# Side-chain changes in a nanobody against a DUF1922 protein

The target was a DUF1922 domain-containing protein from unclassified Candidatus Bathyarchaeota.

Target sequence: MGAALSLGRYIVFICPRCGMPRYAREGQKTAKCLYCGFRISLNPLKVRILLRTESSRIAREAVEKYKAKSLPHRKKYFG

Starting nanobody (VHH), numbered sequentially rather than by an antibody scheme: EVQLVESGGGLVQPGRSLTLSCAASGFTFGFHAMGWYRQAPGKQRELVAAIAAALIPYADSVKGRFTISRDNAKNSIYLQMNSLRPEDTALYYCARVIYIGNSWSVDVWGQGTQVTVSS

Here is the predicted structure of the unmutated complex.
């Protein structure tokens, strides 16, 4: 069994309603926000993608980093 | 009956500071991104700042001078406005927002509070 080329990439994105970050496999069509319950369309034209990575560990760490910055201490960002 | 009630506007001299507050009711406050908009005389309403869990954008003209914050226990957002300038004169609106299509959309507006910066 030869290895097939796979879409093993992950996207890190924010919920349109609350802005809470989450990750999912690239190619997944929808996700539910784990914080507010909003049903998210993962169309790249409709959702803010913060990064793409081949590593689930990096995606998870990015989600936790964004969550830590937002919830307990209101930090400023210049966008 | 979603309500957003702004307060804290007034007349101030250039270079001074002012804090706007917005009290929200009628929805689960912590589940929603929020923002401040302003409308100067003769101009269209523009985003000043938004606050979502992972993103806090500011208009370029206010970066470094204005700070948005929220207190979910008080169902409130705030706008700290420092180093005020005459061009900051506007009616300031609290808003509940959603990020779709690469932009912020407003689904609930407050009534507005006037900020006038004048000598």
């Amino acid at each position: 069994m030869g290895a097939a080329l796979s879409l093993g990439r992950y996207i890190v994105f924010i919920c349109p309603r609350c802005g809470m970050p989450r990750y999912a496999r690239e190619g997944q069509k929808t996700a539910k926000c784990l914080y507010c319950g909003f049903r998210i369309s993962l169309n790249p034209l409709k959702v803010r993608i913060l990064l793409r990575t081949e590593s689930s560990r990096i995606a998870r760490e990015a989600v936790e980093k964004y969550k830590a910055k937002s919830l307990p201490h209101r930090k400023k960002y210049f966008g | 009956e979603v309500q957003l009630v702004e307060s804290g506007g007034g007349l101030v001299q250039p270079g001074r500071s002012l804090t706007l507050s917005c009290a929200a009711s009628g929805f689960t406050f912590g589940f929603h991104a929020m923002g401040w908009y302003r409308q100067a005389p003769g101009k269209q309403r523009e985003l000043v700042a938004a606050i979502a869990a992972a993103l806090i954008p500011y208009a370029d003209s206010v970066k470094g001078r204005f700070t948005i914050s929220r207190d979910n226990a008080k169902n409130s957002i705030y706008l700290q406005m420092n180093s005020l300038r005459p061009e900051d004169t506007a009616l300031y609106y609290c808003a509940r927002v959603i990020y779709i299509g690469n932009s912020w959309s407003v689904d609930v507006w407050g009534q507005g509070t006037q900020v006038t910066v004048s000598s």

Every structure and binding outcome described here was predicted by computation, and none was measured in an experiment.

## Step 1. Position 55

Tryptophan in place of Leu55, in the binder's CDR2, was predicted to be neutral, and the starting design was kept. Leucine had only grazed the target's Ile14, whereas tryptophan rested against both Ile14 and Arg48. The larger ring reached more of the target without any apparent net gain.

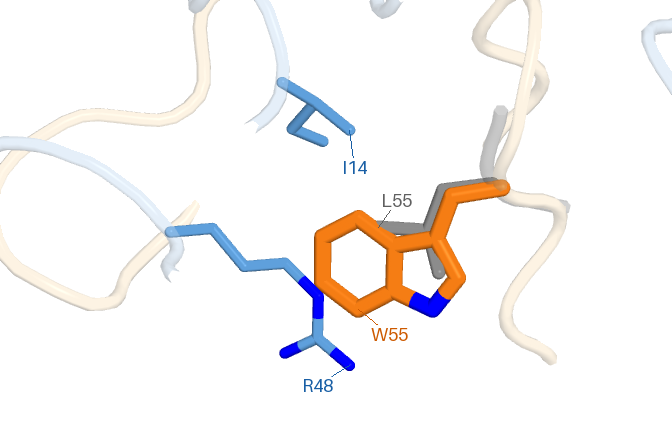
Tryptophan (orange) in place of the binder's Leu55 (gray), with target residues Ile14 and Arg48 in blue. Dashes in these pictures mark polar contacts in a single prediction; the discussion ignores those that don't recur across predictions.

## Step 2. Position 32

Tyrosine in place of His32, in CDR1, left the modelled interaction about as strong as before. Both rings lay against the target's Arg17, and tyrosine also formed a hydrogen bond to it. Such a bond may do little more than replace bonds to water. Histidine stayed.

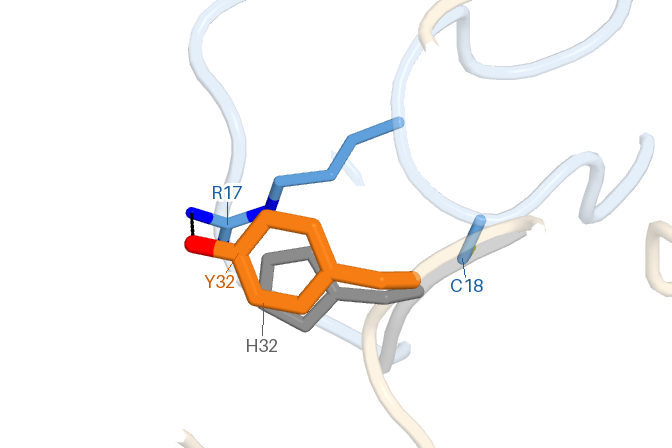
Tyrosine in place of the binder's His32, with target residues Arg17 and Cys18.

## Step 3. Position 58

Tryptophan in place of Tyr58, in CDR2, was predicted to be deleterious and was dropped. Tyrosine had made no stable contact with the target, and the variant could not be placed with confidence, so the contacts did not explain the loss.

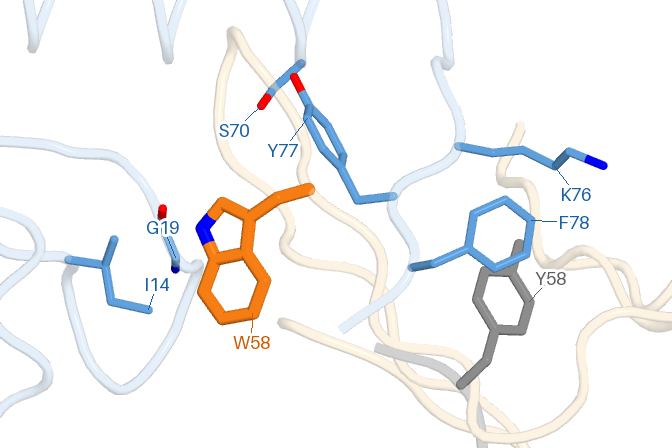
Tryptophan in place of the binder's Tyr58, overlaid on the earlier pose, with target residues including Lys76, Tyr77 and Phe78.

## Step 4. Position 54

With leucine in place of Ala54, in CDR2, the modelled interaction got stronger, and this variant became the best design so far. Alanine had shared a backbone hydrogen bond with the target's Gly19. Leucine instead packed against the target's Pro21, Tyr66 and Ser70. Its longer hydrophobic side chain probably covered a surface that a methyl group could not reach.

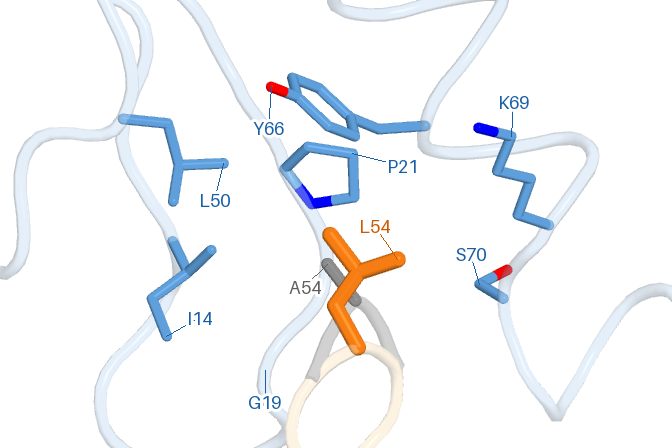
Leucine in place of the binder's Ala54, with target residues including Gly19, Pro21, Tyr66 and Ser70.

## Step 5. Position 98

Arginine in place of Ile98, in CDR3, was predicted to be severely damaging, and isoleucine was retained. It had sat against the target's Pro16, while the variant had no reliable binding orientation. In this sequence, a long, charged side chain may have been hard to accommodate at a nonpolar contact.

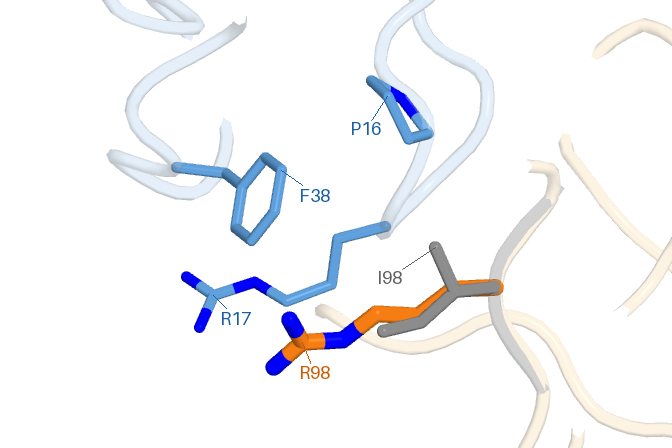
Arginine in place of the binder's Ile98, overlaid on the earlier pose, with target residues Pro16, Arg17 and Phe38.

## Step 6. Position 53

Proline in place of Ala53, in CDR2, made the modelled interaction much weaker and was discarded. Alanine had formed backbone hydrogen bonds with the target's Cys18 and Leu71 while nestling against Gly19 and Met20. No trustworthy complex emerged with proline, which lacks an amide hydrogen and restricts the backbone. Either property could have upset this close pairing.

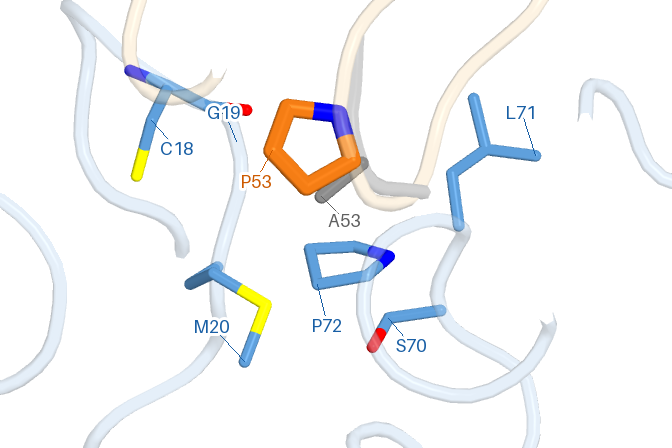
Proline in place of the binder's Ala53, overlaid on the earlier pose, with target residues including Cys18, Gly19, Met20 and Leu71.

## Step 7. Position 98

Phenylalanine in place of the binder's Ile98 was predicted to be strongly deleterious and was not kept. Isoleucine had touched the target's Pro16, but the variant's placement was uncertain. Hydrophobic character alone was apparently insufficient, perhaps because a rigid, flat ring fitted the space poorly.

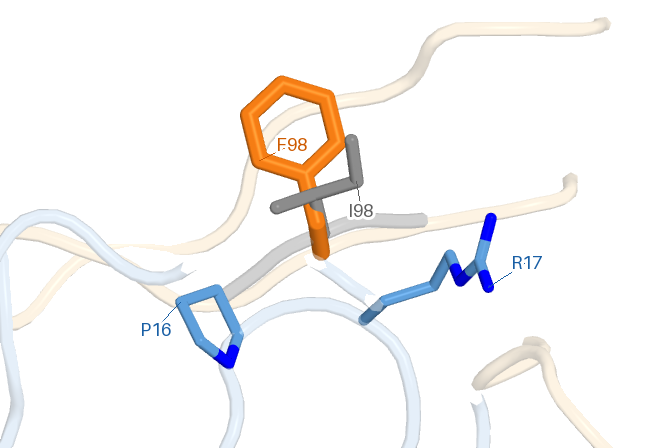
Phenylalanine in place of the binder's Ile98, overlaid on the earlier pose, with target residues Pro16 and Arg17.

## Step 8. Position 101

With isoleucine in place of Gly101, in CDR3, the modelled interaction got far weaker. Glycine had made a backbone hydrogen bond with the target's Lys46, and the variant yielded no dependable arrangement. A bulky, branched residue may have blocked that approach or disfavored a bend open to glycine. Glycine remained.

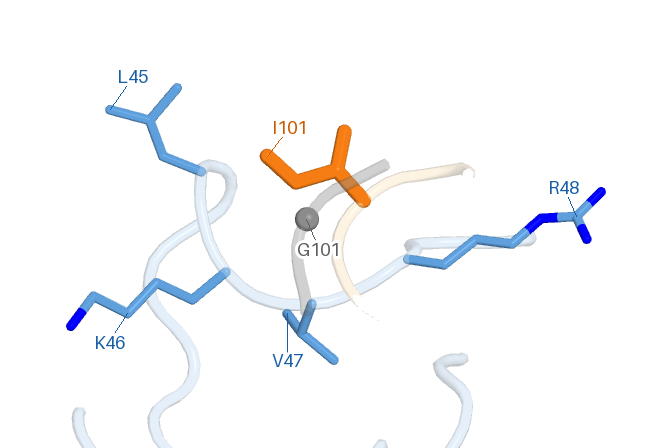
Isoleucine in place of the binder's Gly101, with target residues Leu45, Lys46, Val47 and Arg48.

## Step 9. Position 31

Threonine in place of Phe31, in CDR1, was predicted to be highly damaging and was set aside. The phenyl ring had covered the target's Tyr35 and Cys36, an aromatic and sulfur-containing pair well suited to it. The variant could not be positioned reliably, but threonine was probably too short to span that patch.

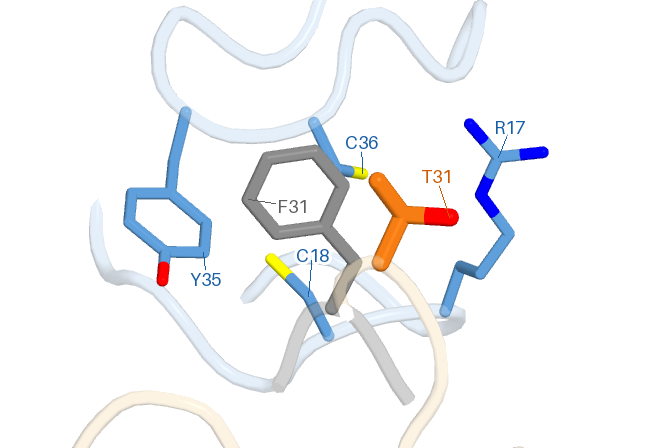
Threonine in place of the binder's Phe31, with target residues including Tyr35 and Cys36.

## Step 10. Position 31

Lysine in place of the binder's Phe31 weakened the modelled interaction, so phenylalanine stayed. Lysine still lay against the target's Cys36 but lost the contact with Tyr35. Its methylene chain seemed a partial substitute for the ring, which might explain why it cost less than threonine.

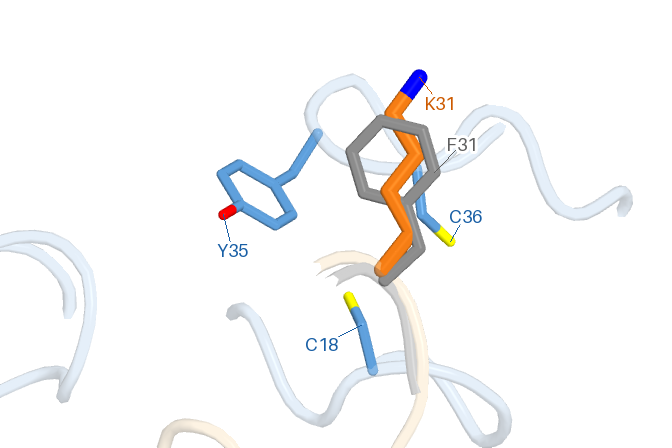
Lysine in place of the binder's Phe31, with target residues Cys18, Tyr35 and Cys36.

## Step 11. Position 100

Aspartate in place of Ile100, in CDR3, was predicted to be very deleterious and was rejected. Isoleucine had leaned on the target's Lys46, and no well-defined complex was found with aspartate. Although lysine ends in a positive charge, much of it is hydrocarbon, and nonpolar packing here may have mattered more than an opposite charge.

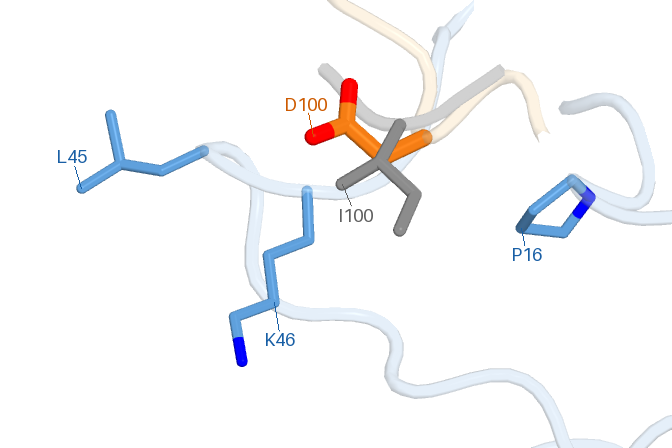
Aspartate in place of the binder's Ile100, overlaid on the earlier pose, with target residues Pro16, Leu45 and Lys46.

## Step 12. Position 33

Aspartate in place of Ala33, in CDR1, greatly weakened the modelled interaction, and alanine was kept. Its backbone had been hydrogen-bonded to that of the target's Arg17, whereas the variant's orientation was unresolved. Where two backbones met so closely, a carboxylate may have lacked both room and access to water.

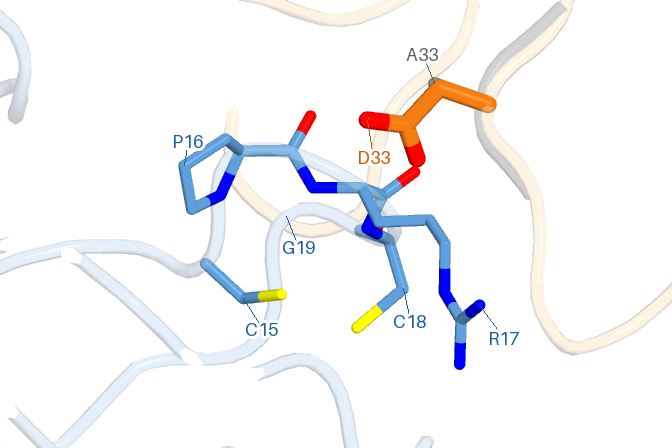
Aspartate in place of the binder's Ala33, overlaid on the earlier pose, with target residues including Pro16, Arg17 and Cys18.

## Step 13. Position 53

Valine in place of the binder's Ala53 was predicted to be severely deleterious and went no further. Alanine's backbone bonds to the target's Cys18 and Leu71 gave way to an uncertain placement. Valine, unlike proline, retains its amide hydrogen, so crowding against the target's Gly19 and Met20 was a plausible cause.

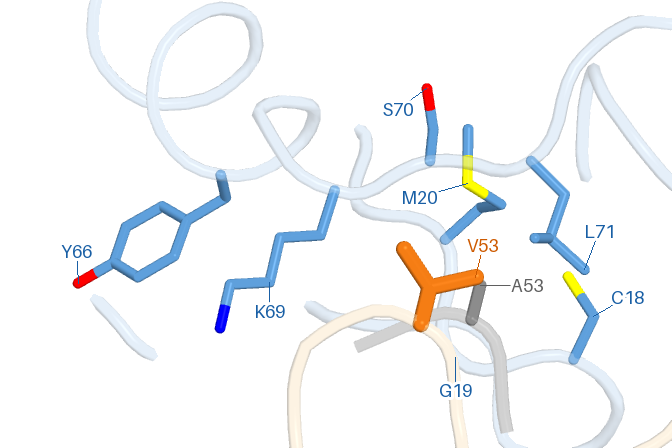
Valine in place of the binder's Ala53, with target residues including Cys18, Gly19, Met20 and Leu71.

## Step 14. Position 55

With isoleucine in place of the binder's Leu55, the modelled interaction got much weaker, and leucine was retained. In the best design so far, leucine packed against the target's Ile14, but the variant could not be confidently positioned. Because the larger tryptophan had been tolerated in the starting design, branching next to the backbone seemed a likelier problem than size.

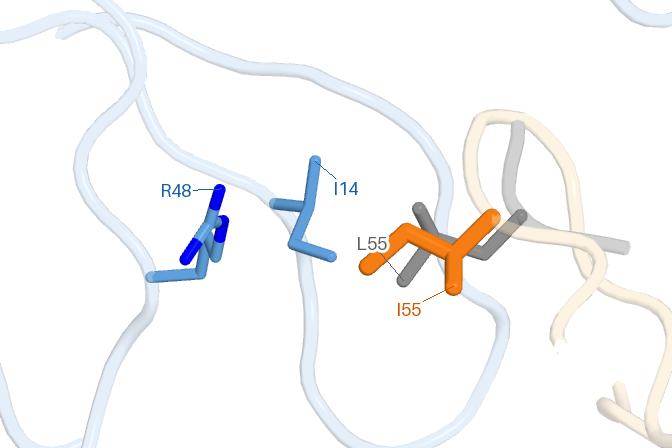
Isoleucine in place of the binder's Leu55, with target residues Ile14 and Arg48.

## Step 15. Position 99

Asparagine in place of Tyr99, in CDR3, was predicted to be beneficial, and it joined Leu54 in the best design so far. Asparagine preserved both the backbone hydrogen bond with the target's Pro16 and a hydrogen bond to the target's Arg48. Tyrosine's packing against Arg48 was lost, but the binder's Leu55 now rested on that arginine. The smaller polar side chain may have supplied the same bonding while letting Leu55 and Arg48 come together.

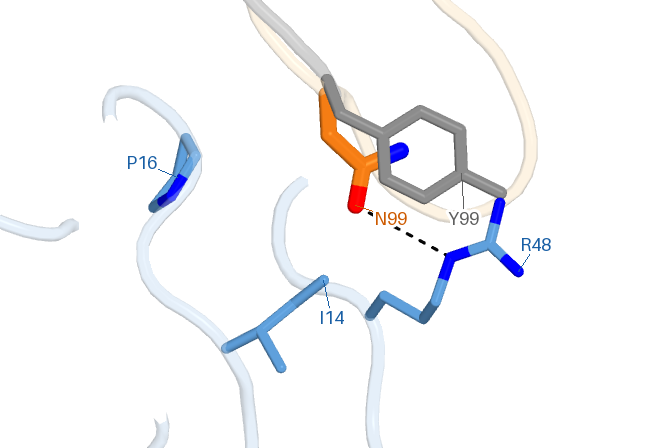
Asparagine in place of the binder's Tyr99, with target residues Ile14, Pro16 and Arg48.

## Step 16. Position 53

Glycine in place of the binder's Ala53 was predicted to be very damaging and was not adopted. The variant had no convincing bound arrangement. Removing the methyl group probably reduced packing against the target's Gly19 and Met20 and loosened the backbone that had bonded to Cys18 and Leu71. Together with proline and valine, this suggested a site closely matched to alanine.

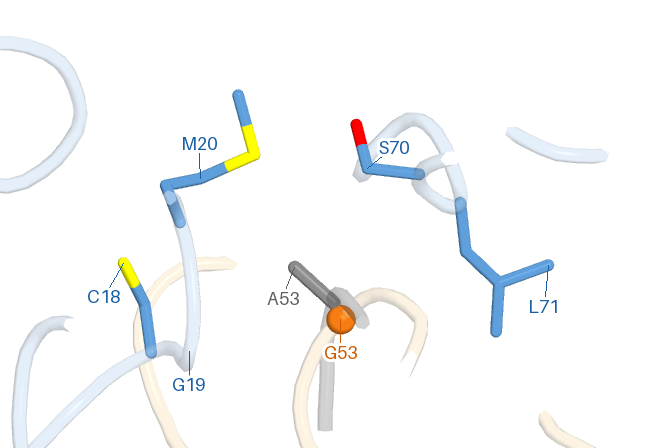
Glycine in place of the binder's Ala53, overlaid on the earlier pose, with target residues including Cys18, Gly19, Met20 and Leu71.

## Step 17. Position 98

Arginine in place of the binder's Ile98 was predicted to be advantageous this time, and the variant became the best design so far. Where isoleucine had contacted only the target's Pro16, arginine lay against both Pro16 and Phe38. Its long chain and flat, positively charged tip can suit an aromatic neighbor.

The same change had been predicted to be severely damaging in step 5, and the two backgrounds differed only at binder position 99. Asparagine there may have allowed CDR3 to accommodate arginine, although the contacts did not show how.

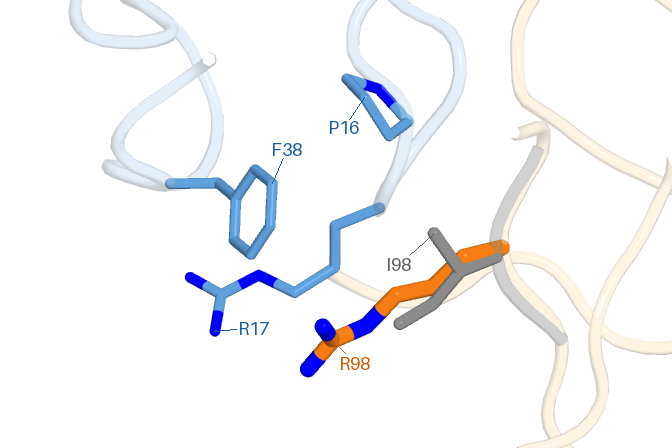
Arginine in place of the binder's Ile98, with target residues Pro16, Arg17 and Phe38.

## Step 18. Position 30

Serine in place of Gly30, in CDR1, made the modelled interaction far weaker and was dropped. Glycine had just brushed the target's Tyr35. Serine made no lasting contact, and the binder shifted on the target. So faint a contact hardly explained the loss, and the loop may instead have needed a backbone shape favored by glycine.

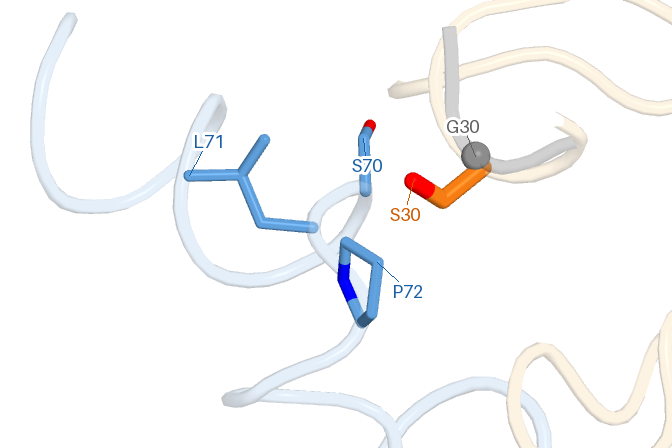
Serine in place of the binder's Gly30, with the earlier binder overlaid on the new pose and target residues Ser70, Leu71 and Pro72 drawn.

## The best design

The best design overall came from step 17 and carried leucine in place of Ala54, arginine in place of Ile98 and asparagine in place of Tyr99. Its modelled interaction was far stronger than that of the starting design, and its interface was predicted with confidence.

Final sequence: EVQLVESGGGLVQPGRSLTLSCAASGFTFGFHAMGWYRQAPGKQRELVAAIAALLIPYADSVKGRFTISRDNAKNSIYLQMNSLRPEDTALYYCARVRNIGNSWSVDVWGQGTQVTVSS

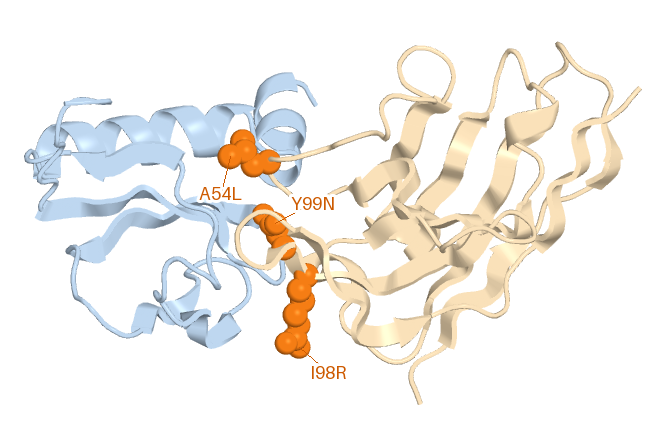
The whole final complex, with the target in pale blue, the binder in pale orange and the side chains that differ from the start as orange spheres.

## What the target wanted from a binder

The predictions favored close backbone pairing through all three loops. The binder's Ala33 bonded to the target's Arg17, Ala53 to its Cys18 and Leu71, Asn99 to its Pro16, and Gly101 to its Lys46 and Arg48. Compact residues suited these positions: alanine at 33 and 53, glycine at 101, and at 99 a short polar side chain that could still hydrogen-bond to the target's Arg48.

Around those bonds, the predictions favored side chains shaped to the neighboring surface. In CDR1, this meant an aromatic ring at 31 over the target's Tyr35 and Cys36, with histidine or tyrosine at 32 against its Arg17. In the final CDR2, Leu54 met the target's Tyr66 and Lys69, Leu55 met its Ile14 and Arg48, and Ile51 and Ile56, which were never varied, met its Leu71. In CDR3, hydrophobic Ile100 lay against the target's Lys46, and Arg98 reached its Pro16 and Phe38, though arginine was favored only alongside Asn99.

In the binder, the predictions disfavored aspartate at 33 or 100 despite the basic target residues nearby, and they disfavored trading the ring at 31 for threonine or lysine. They also argued against proline, valine or glycine at 53, serine at 30, isoleucine at 55 or 101, tryptophan at 58 and phenylalanine at 98. Overall, they favored leaving room for the backbones to meet and choosing each side chain with its neighbors in mind.